Engineer: The target is the anti-sigma F factor antagonist from Bacillota: MDIATQIVGDILIVKLIGELDMHSVPGFRDKIIKVMDNNLLKHLVLNLKEVRFIDSSGLGAILGRYRYLNKKGGRVLLVGLKPQVAKIFKMAGILKIMKVYDSEKLAVQELDEGGLKNA

The starting minibinder is: MDELRRLLKKLIEILAQYEGKVQKSFIQQLKREIKGNKDDIEDALYFAAFLIDNNGIPISEELRRDVRRMLEIIED

In silico complex, binder last:
């Protein structure tokens, strides 16, 4: 699995390519923790457009980040879900607590507009 | 570690009793992950706890408190 990261303000954008499962989750977890710890980042945007499969280990890793960030007032936004991944997220109940956006730009815009109200 | 694994095992046993609310494949994957390392079990605990809450599955107040404390420790 390939992982790309980008920082925009206090937002970490993570693009995943491949499968998020028990074999790839350690790399995903380590990358996010290192980047967020080294920077004062509040929000996470997960681009899943190129993710073909997620198992319960991947769901748990995402939920762990959601719970952690939400506790500190941060948000986790999703970008793009292939049909089979969307079904897994829906069956697990993830879409009840995380919104899906069509692009990273739209997700970032949502966070920036929300941030203007926190003054 | 022993407490983390103990809590996950309890949640998995409870989830297994609610077939029709919880996908069997999720339960089978959790059973596989409990045999993994600390990080695997931590991720599994997040997912198991989420499944409990999202599906309104009853657990004792003691177990709920113990899981909450464990997740707070992990988050430190």
């Amino acid at each position: 699995m390939d992982i790309a990261t980008q920082i925009v303000g206090d937002i970490l954008i993570v693009k995943l390519i491949g499968e998020l499962d028990m074999h790839s989750v350690p790399g995903f977890r380590d990358k996010i923790i290192k980047v967020m710890d080294n920077n004062l980042l509040k929000h996470l945007v997960l681009n899943l457009k190129e993710v073909r499969f997620i198992d319960s280990s991947g769901l748990g890793a995402i939920l762990g980040r959601y719970r952690y960030l939400n506790k500190k007032g941060g948000r986790v936004l999703l970008v793009g879900l292939k049909p089979q991944v969307a079904k897994i997220f829906k069956m697990a109940g993830i879409l009840k607590i995380m919104k899906v956006y069509d692009s990273e730009k739209l997700a970032v815009q949502e966070l920036d507009e929300g941030g203007l109200k926190n003054a | 570690m022993d407490e983390l694994r103990r809590l996950l095992k309890k949640l998995i046993e409870i989830l297994a009793q609610y077939e029709g609310k919880v996908q069997k494949s999720f339960i089978q994957q959790l059973k596989r992950e409990i045999k993994g390392n600390k990080d695997d079990i931590e991720d599994a605990l997040y997912f198991a706890a989420f499944l409990i809450d999202n599906n309104g599955i009853p657990i004792s107040e003691e177990l709920r408190r113990d899981v909450r404390r464990m997740l707070e420790i992990i988050e430190d």

Analyst: All structures and changes in binding described here are predicted, not measured.

Engineer: Does F47->L in the binder's third helix enhance affinity, reduce it or leave it alone?

Analyst: It is predicted to enhance it, and this design becomes the parent. Leucine keeps phenylalanine's contacts with target S56 and L59 but trades A92 for L63. A smaller, branched side chain may fit this hydrophobic surface better.

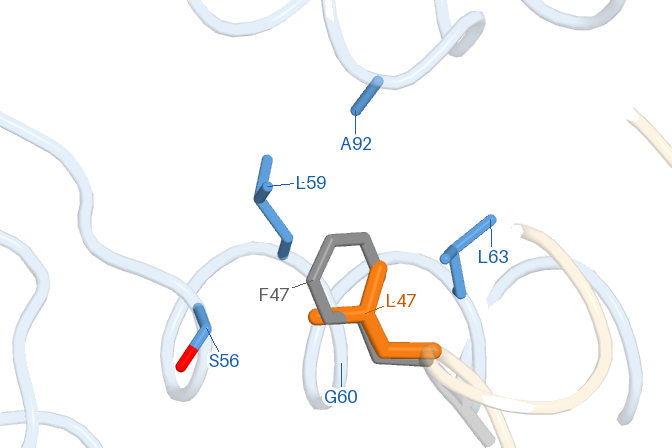
F47->L by target S56, L59, L63 and A92, with the old side chain gray, the new one orange and target residues blue. Each close-up shows one of several predicted models, with close polar atoms joined by dashes; the description keeps to bonds found in a majority of the models.

Engineer: Is D39->I, in the same helix, likely to strengthen binding?

Analyst: No, it is probably neutral, so the parent stays. Isoleucine still rests against target R29 but cannot form aspartate's salt bridge, which suggests that this charge pair is dispensable.

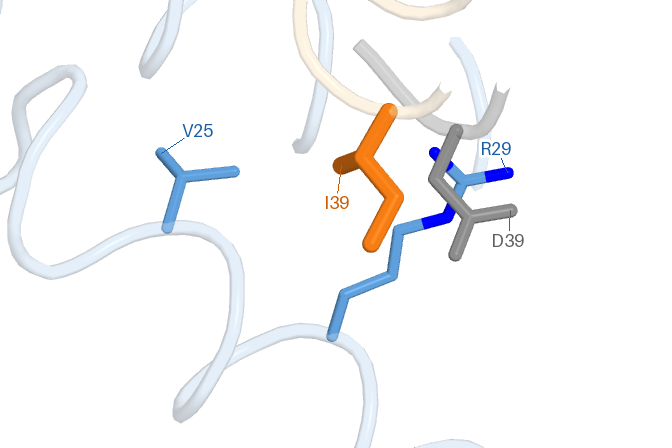
D39->I beside target V25 and R29.

Engineer: Does Q29->R + L51->F impair binding?

Analyst: Yes, severely in the prediction. In the parent, second-helix Q29 hydrogen-bonds to target S56, including its backbone, while third-helix L51 grazes target A92. The variant has no reliable docked structure, so crowding by either larger side chain is only a guess.

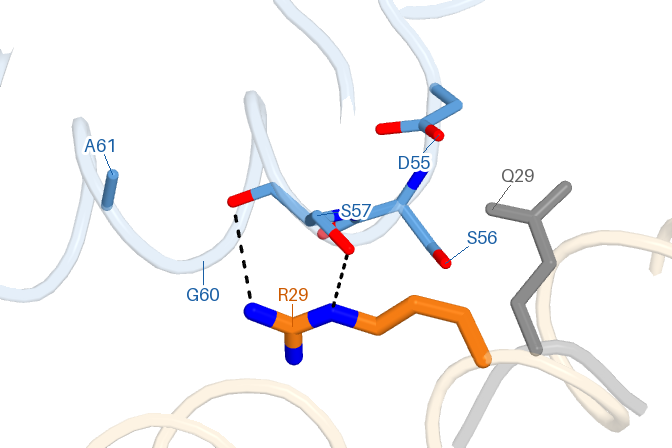
Q29->R near target D55, S56 and S57.

Engineer: Does F50->M + E75->M undermine what the parent does well?

Analyst: No, predicted binding keeps pace, and the parent stays. In the third helix, M50 holds target L63, G93 and I97 but loses I94. In the tail, M75 gives up salt bridges to target R67 and K71 while keeping a backbone hydrogen bond to K71. Binder D43 gains a bridge to R67, perhaps compensating.

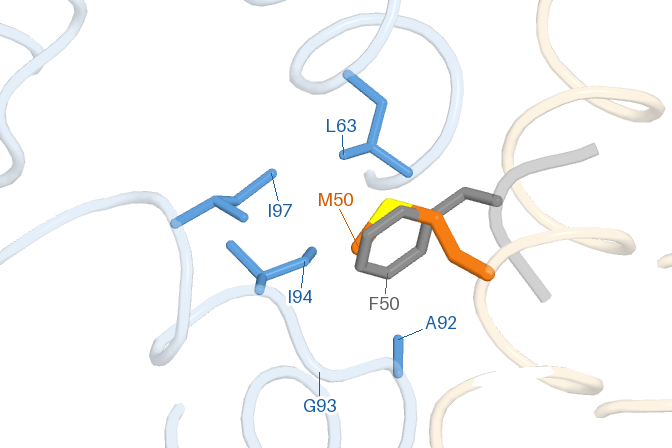
F50->M among target L63, G93, I94 and I97.

Engineer: How would you classify F26->H + L71->V?

Analyst: As strongly affinity-reducing in the model. Second-helix F26 nestles against target L59, I88, M91 and A92, whereas histidine only brushes S56 and L59. Fourth-helix V71 also nearly loses target R67. A polar ring probably suits the hydrophobic patch poorly, though either change could contribute.

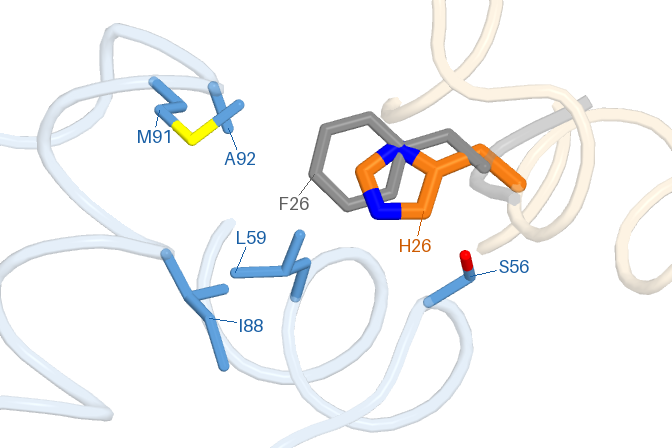
F26->H by target L59, I88, M91 and A92.

Engineer: Is F26->E + L47->I likely to strengthen binding?

Analyst: No, it probably weakens it greatly, and no trustworthy bound arrangement emerges. Both original residues touch target L59. Glutamate would bring charge to that nonpolar surface, and isoleucine branches closer to the backbone than leucine, but their effects cannot be separated.

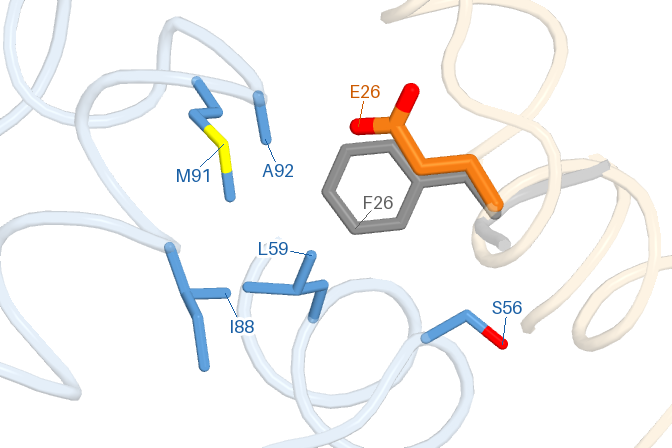
F26->E laid onto the parent's pose, near target L59, I88, M91 and A92.

Engineer: Does D40->F, in the third helix, impair binding?

Analyst: No, predicted binding is left intact, without displacing the parent. A salt bridge to target R29 gives way to packing against target M22, apparently an even exchange.

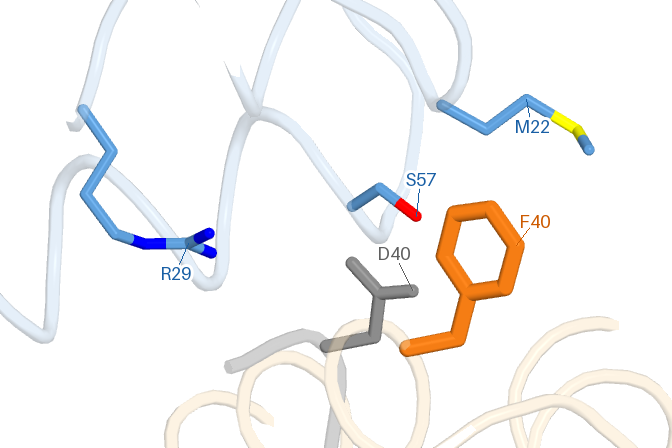
D40->F near target M22, R29 and S57.

Engineer: Does E33->Q + D76->S undermine the parent's strengths?

Analyst: No, it builds on them with a large predicted gain and becomes the parent. Second-helix Q33 hydrogen-bonds to target S56 and S57, as glutamate did, but carries no charge. In the starting design E33 lies near target D55, so relief of repulsion is plausible. Terminal residue 76 has no lasting contact either way, though its share is not isolated.

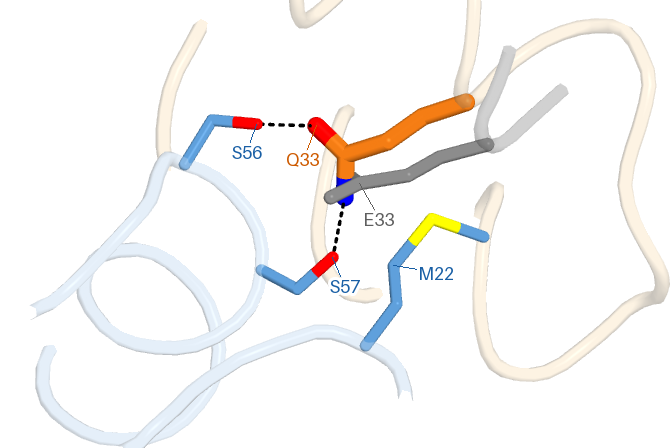
E33->Q beside target S56 and S57.

Engineer: Is Q29->H affinity-enhancing, affinity-reducing or neutral?

Analyst: Sharply affinity-reducing, by prediction. Histidine hydrogen-bonds to target S57 instead of S56, and binder Q33 loses its bonds to both serines. The ring seems to disrupt a network that the glutamines share.

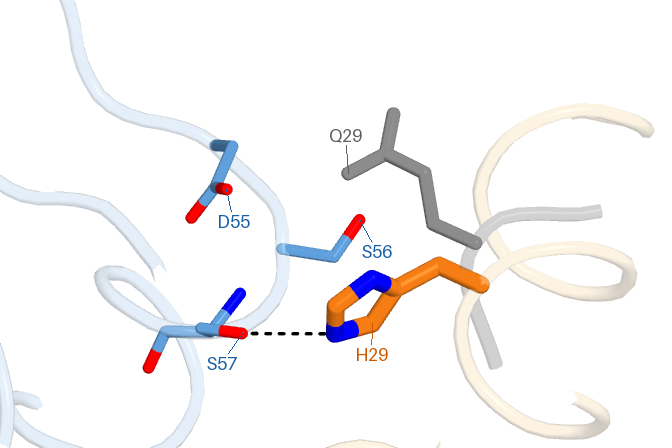
Q29->H by target D55, S56 and S57.

Engineer: Is D39->E + L71->M likely to strengthen binding?

Analyst: No, it is probably neutral, and the parent stays. Glutamate preserves the salt bridge to target R29, and methionine still leans on target R67. Binder L47 slips off target L63 without evident cost.

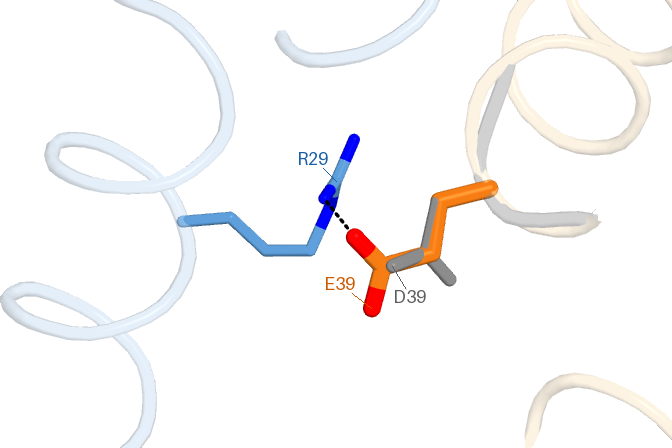
D39->E beside target R29.

Engineer: Does Q33->H + L51->Y impair binding?

Analyst: Yes, predicted binding is badly impaired. H33 still hydrogen-bonds to target S56 and S57, and Y51 adds target M91 to its A92 contact. However, binder F26 loses target L59 and A92, and binder Q29 loses a hydrogen bond to S56. Either ring may be unsettling its neighbours.

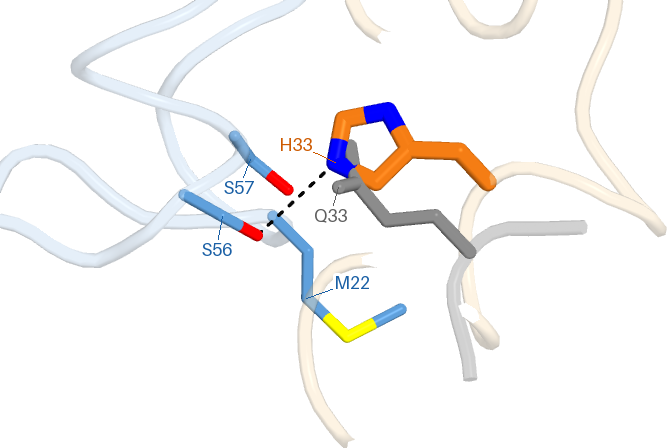
Q33->H near target M22, S56 and S57.

Engineer: Does D40->W undermine the parent?

Analyst: No, it keeps pace in the prediction, and the parent stands. Aspartate only skims target M22 here, while tryptophan settles against it. As with phenylalanine, the added contact brings no clear benefit.

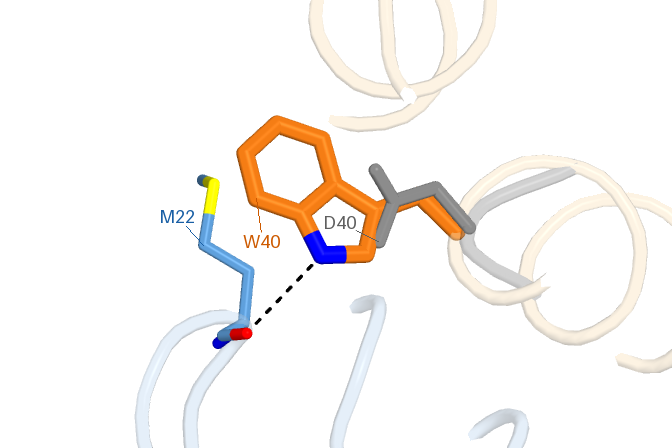
D40->W beside target M22.

Engineer: How would you classify L30->M + Y46->H?

Analyst: Neutral in the model, so neither is kept. Second-helix residue 30 hardly reaches target S56 in either form. In the third helix, histidine loses tyrosine's contact with target R67 but still covers G60 and G64, where the lack of side chains plausibly accommodates either flat ring.

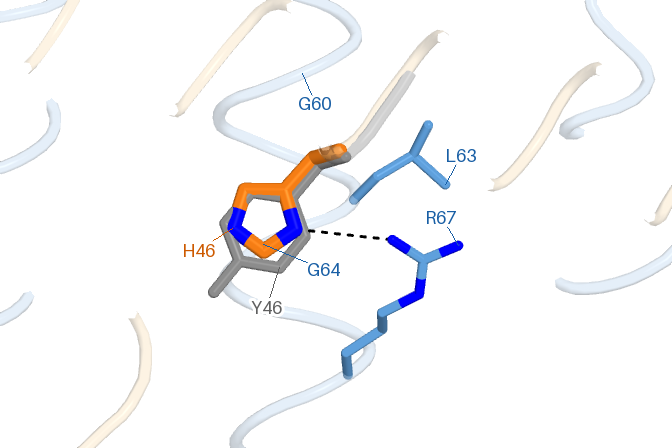
Y46->H by target G60, G64 and R67.

Engineer: Is Q29->H + L47->M likely to strengthen binding?

Analyst: No, it probably weakens it greatly. H29 touches target S56 and S57 without hydrogen-bonding, and M47 keeps target L63 but leaves S56 and L59. Q29->H alone already causes a large predicted loss, so this says little about methionine.

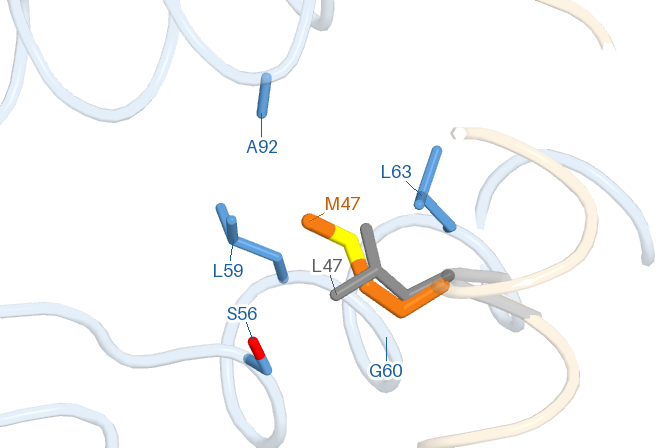
L47->M near target S56, L59 and L63.

Engineer: Does D43->S + E75->D impair binding?

Analyst: No, it is predicted to improve binding and becomes the parent. Third-helix S43 gives up a salt bridge to target R29 and lies against S57 and G60 rather than G60 and A61. D75 keeps the bridges to target R67 and K71, and binder S76 gains a backbone hydrogen bond to target R65. A small neutral residue may fit better opposite G60, but the credit belongs to the pair.

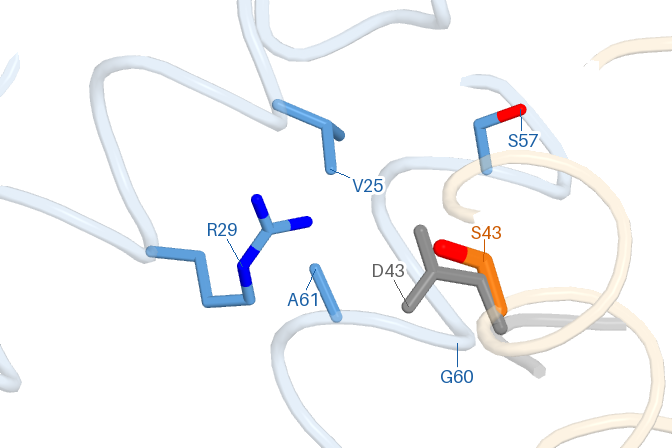
D43->S near target R29, S57, G60 and A61.

Engineer: Does N55->Y + R68->E undermine the parent?

Analyst: No, predicted binding keeps pace, and the parent remains. Third-helix Y55 adds a hydrogen bond to the backbone of target M91, and fourth-helix E68 turns a glancing contact with target R67 into a salt bridge. The contacts do not explain why nothing is gained.

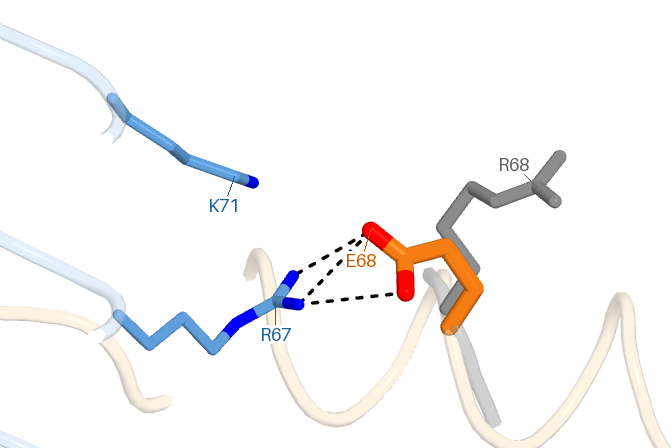
R68->E near target R67 and K71.

Engineer: How would you classify Q29->P + L71->A?

Analyst: Strongly affinity-reducing, as computed. Proline touches target S56 without glutamine's hydrogen bonds and may distort the helix. A71 still meets target R67, but binder D75 no longer packs there, and S76 loses its bond to target R65. Both changes could matter.

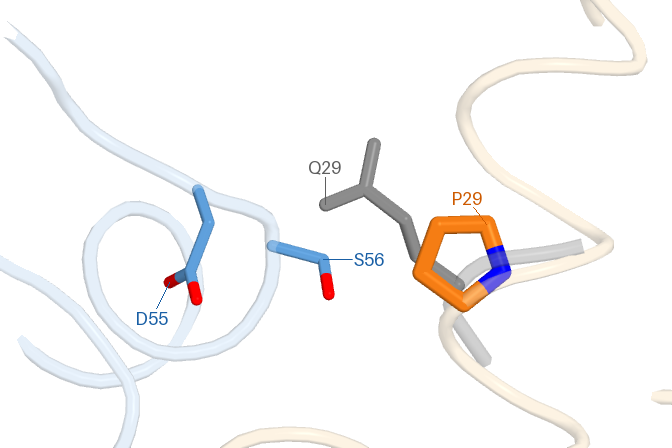
Q29->P beside target D55 and S56.

Engineer: Which design is best overall?

Analyst: The one carrying E33->Q + D43->S + F47->L + E75->D + D76->S, confidently modelled and predicted to bind far better than the start: MDELRRLLKKLIEILAQYEGKVQKSFIQQLKRQIKGNKDDIESALYLAAFLIDNNGIPISEELRRDVRRMLEIIDS

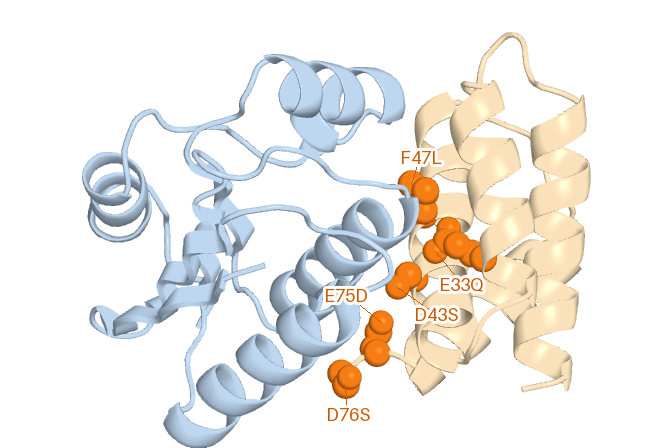
The final complex, target pale blue and binder pale orange, with side chains that differ from the start as orange spheres.

Engineer: What does this target want from a binder?

Analyst: The predictions favor hydrophobic side chains at binder 26, 47 and 50, covering target L59, L63, I88, M91, A92, I94 and I97. Leucine beats phenylalanine at 47, and methionine seems tolerated at 50. They also favor glutamines at 29 and 33 bonding to target S56 and S57, a ring at 46 and, as a pair, serine at 43 with aspartate at 75. Acidic residues at 72 and 75 complement target R67 and K71, though adding salt bridges or bulk around the edges brings little.

Avoid replacing Q29, since every design doing so fares much worse. With less certainty, because the changes come in pairs, avoid polar residues at 26, aromatic ones at 51, histidine or negative charge at 33, and smaller side chains at 71.